# Side-chain substitutions in a minibinder against a Bacillales cytosolic protein

The target was a cytosolic protein from Bacillales, or possibly one domain of it.

Target sequence: MGEPFNDLKQVELSIEAAQKMVGSATMSMEPGQLQAATDAINAARGQLQNALNNATGVDNEFLNEQESLLQDCEEQLKEAKR

Starting binder sequence: SDYRAVLRFLDEVERELDDPKVREAAATIRELIRKAEASRSPGERRRLRRKILRHRLSLQLFARSLEAAAARAAQ

Folding the sequences together gives this model.
């Protein structure tokens, strides 16, 4: 009952963390911050995958939006390193 | 060089967010714009333009995270 709601909150929080870490890291290009951004992306991807695997369809619009936000983070980090 | 859209973005993000990293990043971007507009070297202007646009995207992503956190706190 409350577990799917908590899973969605965890997705939201982890993607927020990824956005923050990637934004900071790509402004500074400090190796430690770049690693923290990578770790945050990996954590968010895991949370999103778990929520997608358990989705009942009711939350598909929210999860699709979160997927798009995470993809932006991944692309930003990739482009910054080129 | 036309940095009007970038400057409008900086004004908006600084108005909406009271955050020292936002202020520092905005100041950096404004300084890069000043250097680009003052430069007489086409190569330097191209390099600075790329740097300005990269920093603007980084700030946009960071600002999105702060806006999301603020919206959540408001509920």
């Amino acid at each position: 009952m409350g577990e799917p709601f908590n899973d969605l909150k965890q997705v939201e929080l982890s993607i927020e963390a990824a956005q923050k870490m990637v934004g900071s890291a790509t402004m500074s290009m400090e190796p430690g911050q770049l690693q923290a951004a990578t770790d945050a992306i990996n954590a968010a991807r895991g949370q999103l995958q778990n929520a997608l695997n358990n989705a009942t369809g009711v939350d598909n619009e929210f999860l699709n939006e979160q997927e798009s936000l995470l993809q932006d983070c991944e692309e930003q980090l990739k482009e910054a390193k080129r | 060089s036309d940095y009007r859209a970038v400057l409008r973005f900086l004004d908006e993000v600084e108005r909406e967010l009271d955050d020292p990293k936002v202020r520092e990043a905005a100041a950096t971007i404004r300084e890069l714009i000043r250097k680009a507009e003052a430069s007489r070297s086409p190569g330097e202007r191209r390099r600075l333009r790329r740097k300005i646009l990269r920093h603007r995207l980084s700030l946009q992503l960071f600002a999105r995270s702060l806006e999301a956190a603020a919206a959540r706190a408001a509920q």

Every structure and outcome described here was computed, and none comes from a binding experiment.

Trial 1. We begin with serine 65 to asparagine, in the binder's third helix, where the serine rested against Gln19 and Lys20 of the target. The variant scored below the starting design. It had no reliable placement on the target, so its contacts could not be read. A small side chain may fit best this close to a target helix.

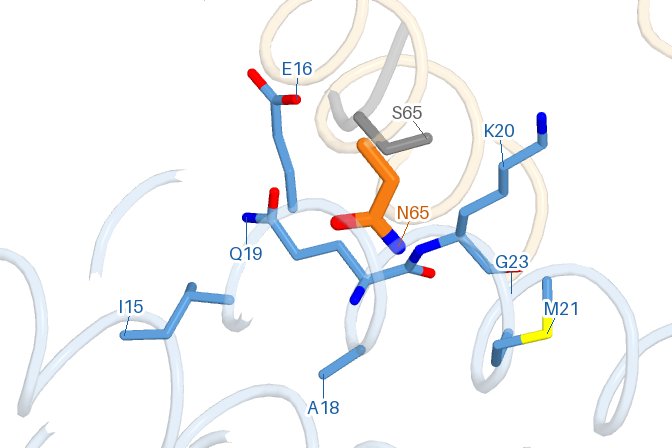
Serine 65 to asparagine, overlaid on the earlier pose near target Gln19 and Lys20, with the old side chain gray, the new one orange and target residues blue. Throughout, dashed lines are the polar contacts of just the one model drawn; the description keeps to bonds found in a majority of the models.

Trial 2. Over in the binder's second helix, lysine 21 only grazed the target's Ser24. Changing this lysine to alanine was predicted to be deleterious. The binding mode became uncertain, which the loss of so faint a contact does not explain.

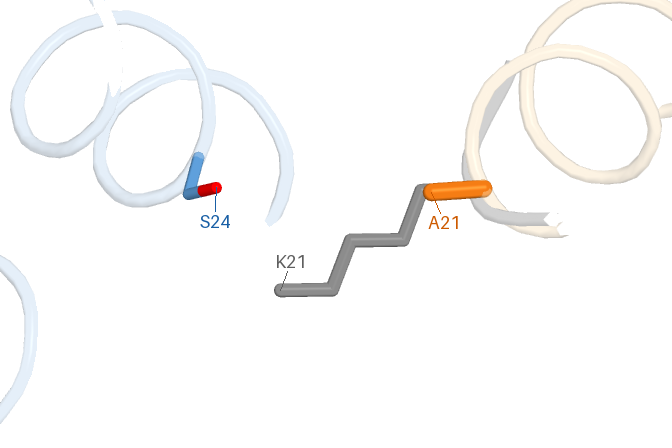
Lysine 21 to alanine, overlaid on the earlier pose beside target Ser24.

Trial 3. Lysine 21 to alanine was then joined by alanine 69 to isoleucine and arginine 72 to serine. Near the end of the binder's third helix, Ala69 made a backbone hydrogen bond with target Glu16. Arg72 formed a salt bridge with that glutamate and lay against target Leu13, close to the like charge of target Lys9. The combination underperformed the starting design in silico, with no dependable pose. Serine could not have kept the salt bridge, but Ala21 had already been unfavorable alone.

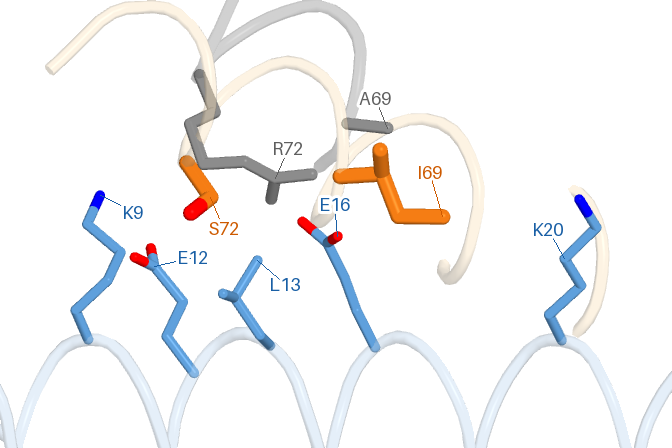
Arginine 72 to serine and alanine 69 to isoleucine, overlaid on the earlier pose near target Lys9, Leu13 and Glu16.

Trial 4. Here the substitutions were lysine 21 to arginine, leucine 57 to phenylalanine and alanine 69 to tryptophan. The old residues lay by the target's Ser24, Gln76 and Glu16, respectively, the first two making only glancing contact. This design scored below the starting one and could not be placed with confidence. All three side chains grew, so crowding was possible, though no single position could be blamed.

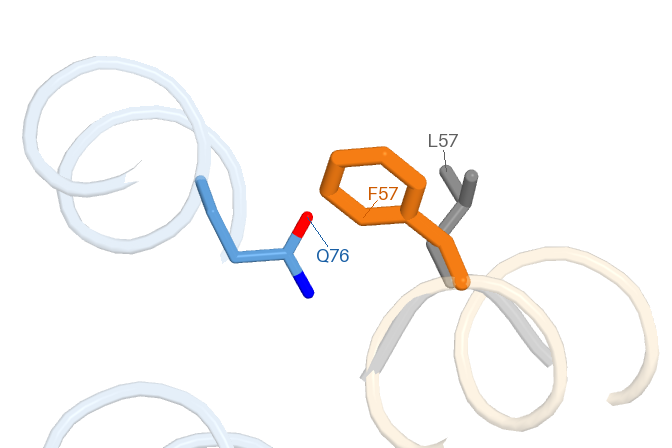
Leucine 57 to phenylalanine, overlaid on the earlier pose next to target Gln76.

Trial 5. Now consider leucine 57 to arginine, at the third-helix position that only brushed target Gln76. The variant outperformed the starting design in silico by a large margin and became the current lead. Arg57 both hydrogen-bonded to Gln76 and packed against it. Nearby, the binder's Arg54, His55 and Ser58 gained packing on the target's Met29, Met27 and Gly23, respectively. A long side chain with a hydrogen-bonding tip apparently suited the glutamine, and may have helped seat this whole stretch of helix.

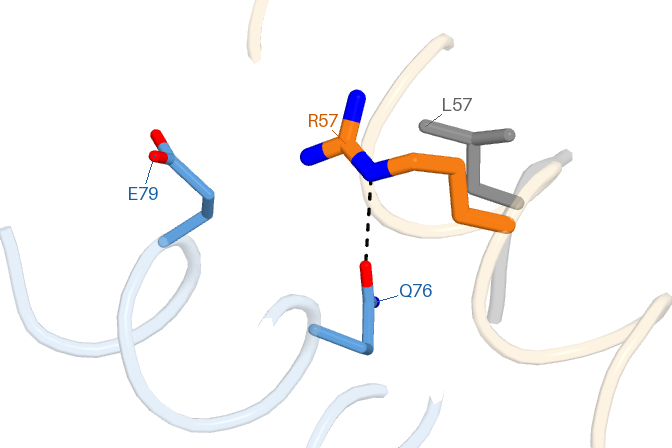
Leucine 57 to arginine, shown with target Gln76 and Glu79.

Trial 6. With Arg57 in place, the next substitution was leucine 61 to proline. The leucine bridged two target helices, touching Val22 on one and Cys73 and Gln76 on the other. The change was predicted to be strongly deleterious, and no credible complex emerged. Proline lacks the amide hydrogen needed in mid-helix, so it probably distorted the binder while also removing a hydrophobic anchor.

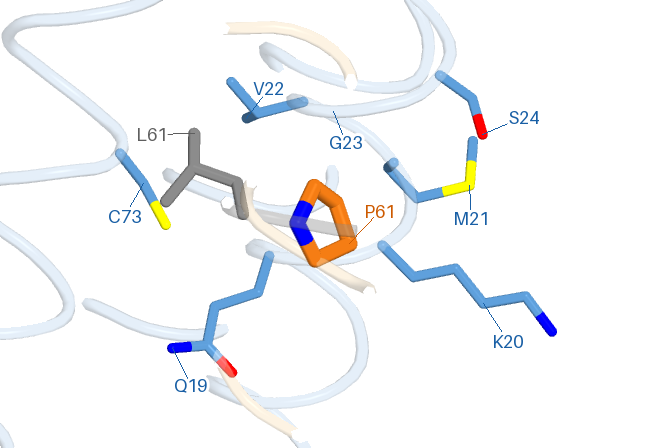
Leucine 61 to proline, overlaid on the earlier pose near target Val22, Gly23 and Cys73.

Trial 7. This trial combined histidine 55 to isoleucine, phenylalanine 62 to glutamine and serine 65 to threonine. His55 lay on target Met27, Phe62 on target Lys20 and Met27, and Ser65 against target Glu16, Gln19 and Lys20. The design scored far below the current lead, and its position on the target was unresolved. Losing both rings around the methionine was a plausible cause, as was the extra methyl group at 65, but the effects could not be separated.

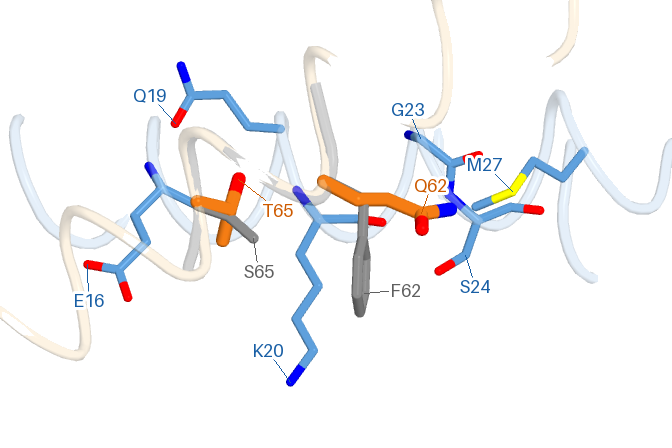
Phenylalanine 62 to glutamine and serine 65 to threonine, overlaid on the earlier pose near target Gln19, Lys20 and Met27.

Trial 8. What about arginine 72 to tyrosine? The arginine packed on target Leu13 and paired with target Glu16. In silico, the variant underperformed the current lead badly, yielding no trustworthy pose. Tyrosine can cover a leucine but carries no positive charge, which suggests that the salt bridge mattered.

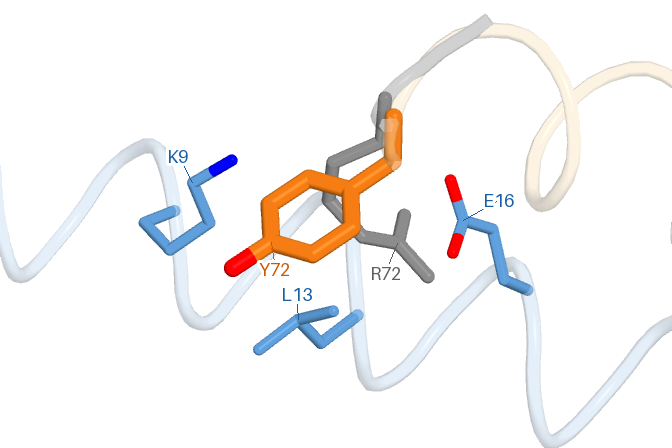
Arginine 72 to tyrosine, shown with target Lys9, Leu13 and Glu16.

Trial 9. Three substitutions followed along the third helix: arginine 54 to histidine, phenylalanine 62 to arginine and arginine 64 to asparagine. Arg54 hydrogen-bonded to the backbone of target Thr26, made a backbone hydrogen bond with target Gln76, and packed on target Met29 and Ala80. Phe62 covered target Lys20 and Met27, while Arg64 formed a salt bridge with target Asp72. Together the changes scored far below the current lead, leaving the arrangement of the chains in doubt. Giving up that salt bridge or putting a positive charge beside target Lys20 could each have contributed.

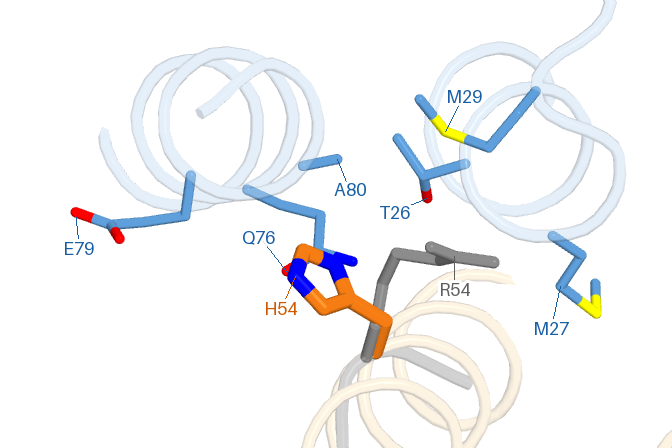
Arginine 54 to histidine, overlaid on the earlier pose near target Thr26, Met29, Gln76 and Ala80.

Trial 10. We return to the binder residue lying on target Val22, Cys73 and Gln76, this time with leucine 61 to arginine. A large deleterious effect was predicted, and there was no reliable pose to inspect. Arginine is comfortable in a helix, but here its charge would have faced a largely nonpolar patch. Taken with the proline result, this suggests a need for hydrophobic packing at 61.

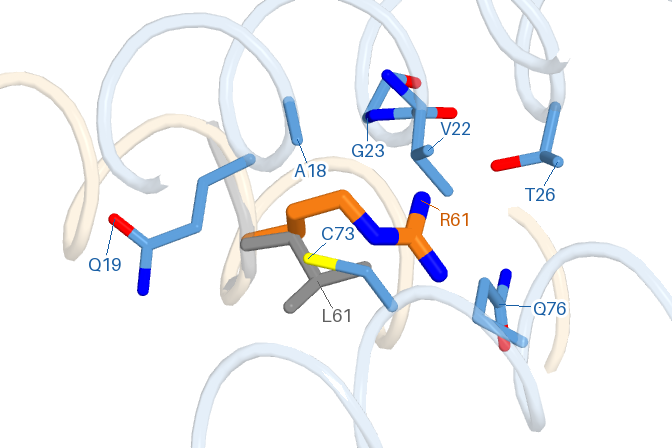
Leucine 61 to arginine, overlaid on the earlier pose near target Val22, Cys73 and Gln76.

Trial 11. Next came arginine 54 to lysine, arginine 57 to lysine and serine 65 to lysine. Both arginines engaged target Gln76, with Arg54 also reaching target Thr26, Met29 and Ala80, and the serine sat by target Glu16, Gln19 and Lys20. The variant scored far below the current lead and lacked a well-defined binding mode. Lysine keeps arginine's charge but not its flat, hydrogen-bonding head. Alternatively, Lys65 may have been too large, or been repelled by target Lys20.

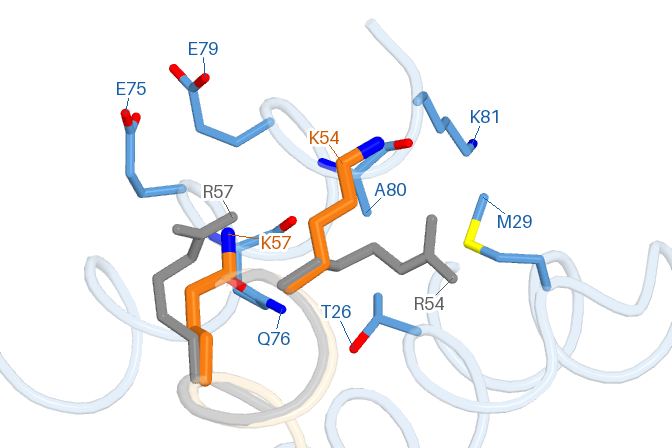
Arginines 54 and 57 to lysine, overlaid on the earlier pose near target Thr26, Gln76 and Glu79.

Trial 12. The substitutions here were glutamate 31 to lysine, in the second helix, with arginine 49 to lysine and alanine 69 to arginine, in the third. Neither Glu31 nor Arg49 touched the target consistently, and Ala69 now just grazed its Glu16. The set was predicted to be strongly deleterious, and the binder could not be positioned reliably. The old contacts offer little explanation, though Arg69 might have been repelled by target Lys20.

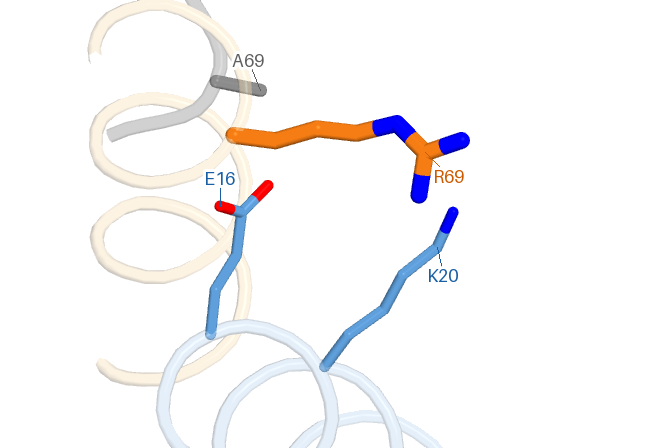
Alanine 69 to arginine, overlaid on the earlier pose near target Glu16 and Lys20.

Trial 13. This trial brought together lysine 21 to asparagine, arginine 54 to phenylalanine and arginine 57 to tyrosine. Lys21 had no lasting target contact, Arg54 reached target Thr26, Met29, Gln76 and Ala80, and Arg57 hydrogen-bonded to target Gln76. The design scored above the current lead and replaced it, carrying all three substitutions forward. Phe54 gave up the hydrogen bond to target Thr26, but packed on that residue and on target Met29, Gln76, Glu79 and Ala80, keeping the backbone bond with Gln76. Tyr57 only skimmed the glutamine, and Asn21 had no regular partner. The binder's Leu61 gained contact with target Asp72 and its Phe62 with target Gly23, while its Ser58 lost packing on target Gly23 and Met27. The ring at 54 may have filled its site well, though this trial alone could not assign the credit.

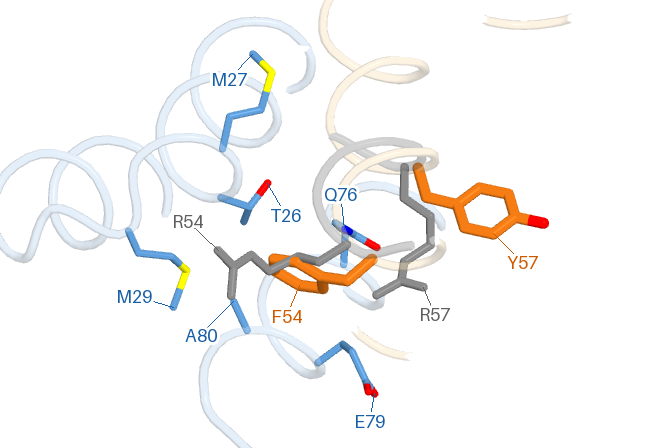
Arginine 54 to phenylalanine and arginine 57 to tyrosine, shown with target Thr26, Met29, Gln76, Glu79 and Ala80.

Trial 14. From that design came phenylalanine 54 to arginine, tyrosine 57 to arginine and alanine 69 to arginine. Phe54 occupied the site around target Met29 and Ala80, while Tyr57 and Ala69 lightly touched target Gln76 and Glu16, respectively. The variant underperformed the current lead by a wide margin in silico, with no convincing pose. Since the arginines at 54 and 57 had served together in the previous lead, Arg69, or the new context with Asn21, may have added to the loss.

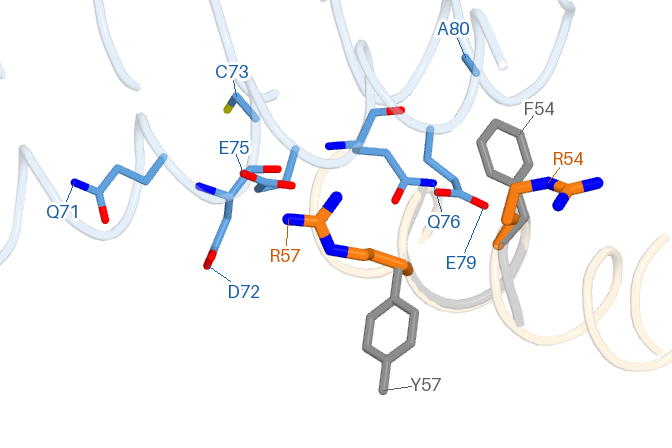
Phenylalanine 54 to arginine and tyrosine 57 to arginine, overlaid on the earlier pose near target Gln76, Glu79 and Ala80.

Trial 15. Phenylalanine 54 to arginine was then made alone, replacing the ring that lay on target Thr26, Met29, Gln76, Glu79 and Ala80. It scored far below the current lead, and the complex was no longer well defined. This isolated the value of Phe54 in a binder carrying Asn21 and Tyr57. Arginine had been workable in earlier designs, so the ring's broad packing probably mattered especially in this background.

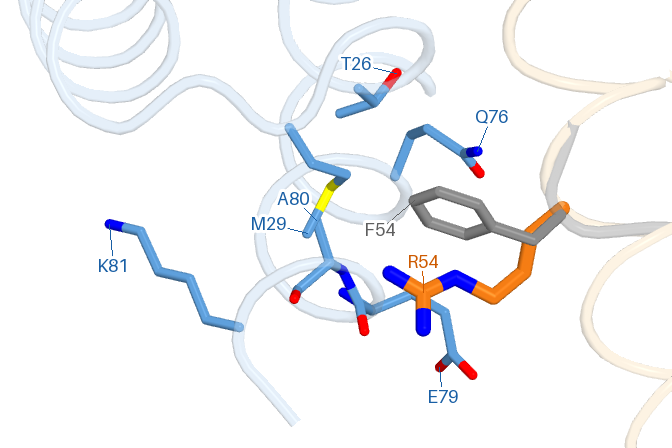
Phenylalanine 54 to arginine, overlaid on the earlier pose near target Thr26, Met29 and Ala80.

Trial 16. Alanine 69 to aspartate altered a binder residue in only marginal contact with target Glu16. The substitution was predicted to be neutral and was not carried forward. Asp69 formed a salt bridge with target Lys20, the binder's Ala25 gained packing on target Met27, and its Tyr57 on target Asp72 and Gln76. However, the binder's Leu61 lost its packing on target Asp72, Cys73 and Gln76. The gains at the edges seem to have been offset in the center.

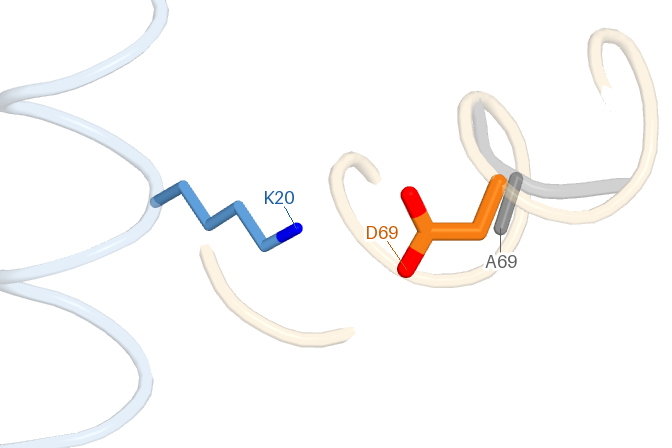
Alanine 69 to aspartate beside target Lys20, with the old binder overlaid on the new pose.

Trial 17. Histidine 55 to methionine exchanged the ring resting on target Met27 for a flexible chain. The variant scored below the current lead. Met55 hardly reached Met27, and other contacts shifted. The binder's Tyr57 gained a hydrogen bond to target Asp72 and packing on target Gln76, and its Phe62 picked up target Ser24. Meanwhile, its Leu61 lost packing on target Val22 and Asp72, and its Arg64 on target Leu69. The compact histidine may simply have fitted better, and the new hydrogen bond did not compensate.

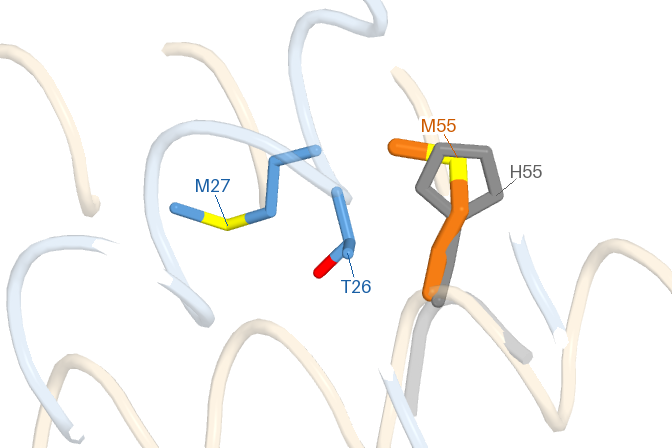
Histidine 55 to methionine, shown with target Thr26 and Met27.

Trial 18. Here histidine 55 to tryptophan was combined with leucine 59 to methionine and arginine 72 to histidine. His55 and Leu59 both lay on target Met27, and Arg72 engaged target Leu13 and Glu16. The combination was predicted to be strongly deleterious and gave no dependable placement. A short, mostly uncharged histidine would be unlikely to keep the salt bridge, echoing the tyrosine result at 72, but crowding around the target methionine was also possible.

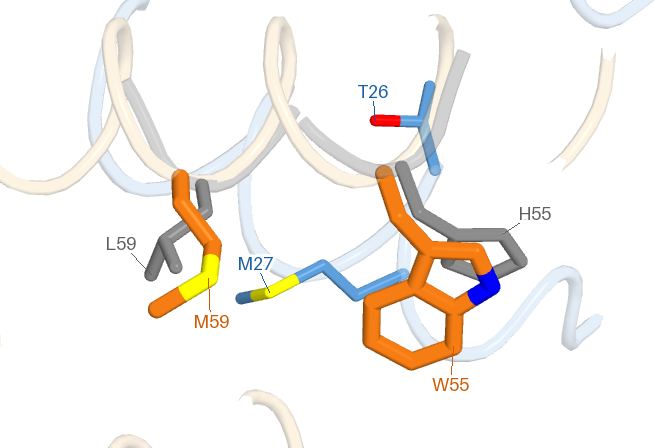
Histidine 55 to tryptophan and leucine 59 to methionine, overlaid on the earlier pose near target Thr26 and Met27.

Trial 19. Histidine 55 to tyrosine put a larger ring at the position that packed on target Met27. In silico it underperformed the current lead, which was retained. Tyr55 still packed on the methionine, so the contacts did not explain the drop. As with methionine at 55, histidine's smaller size may have been the better match.

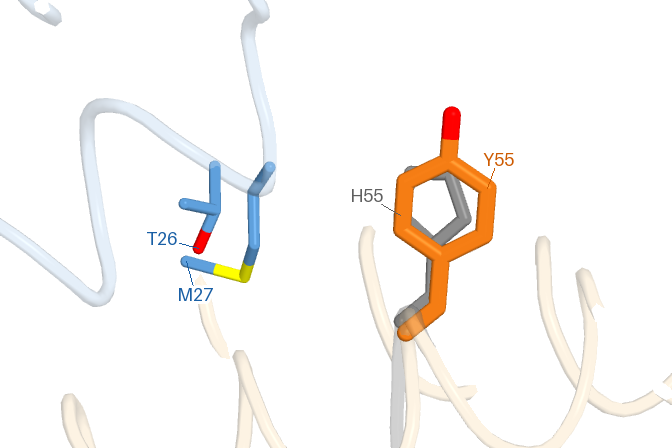
Histidine 55 to tyrosine, shown with target Thr26 and Met27.

The best design overall was that of trial 13, which scored far above the starting binder and had a confidently predicted interface. It differed from the start by lysine 21 to asparagine, arginine 54 to phenylalanine and leucine 57 to tyrosine.

Final binder sequence: SDYRAVLRFLDEVERELDDPNVREAAATIRELIRKAEASRSPGERRRLRRKILFHRYSLQLFARSLEAAAARAAQ

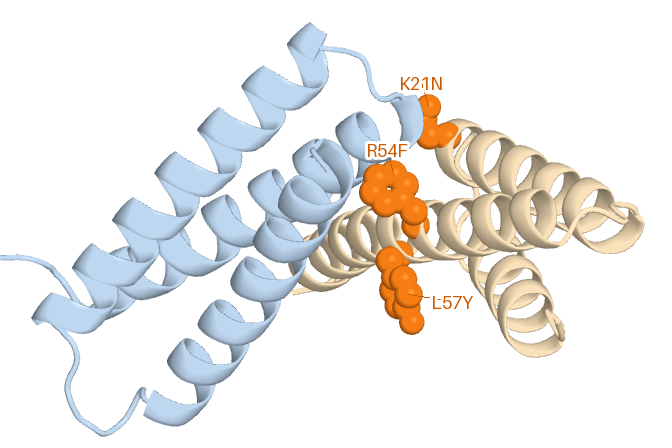
The final complex, with the target pale blue, the binder pale orange and the side chains that differ from the start as orange spheres.

So what did this target want? The predictions favored one binder helix lying along two target helices, with hydrophobic packing through the middle. Phe54 covered the target's Thr26, Met29, Gln76, Glu79 and Ala80, and Leu61 lay on its Val22, Asp72, Cys73 and Gln76. Around target Met27, the binder presented a compact His55, a nonpolar Leu59 and an aromatic Phe62, although the last two were never varied alone.

Small binder residues suited the closest approaches: Ser58 hydrogen-bonded to target Thr26 and Gln76, Ser65 lay by target Gln19 and Lys20, and Ala68 by target Glu16. Positive charges met the target's acids, with binder Arg64 pairing with Asp72 and binder Arg72 with Glu16. Of these polar and small residues, only Ser65 and Arg72 were tested singly. At binder position 57, arginine was favored over leucine, and tyrosine served alongside Phe54. Position 69 tolerated aspartate without a net gain.

The predictions argued against proline or arginine at binder position 61, arginine at 54 alongside Tyr57, methionine or tyrosine at 55, asparagine at 65, tyrosine at 72 and, for unclear reasons, alanine at 21. Above all, they favored keeping the central packing intact, since a new salt bridge or hydrogen bond brought no predicted benefit when Leu61 lost contacts at the same time.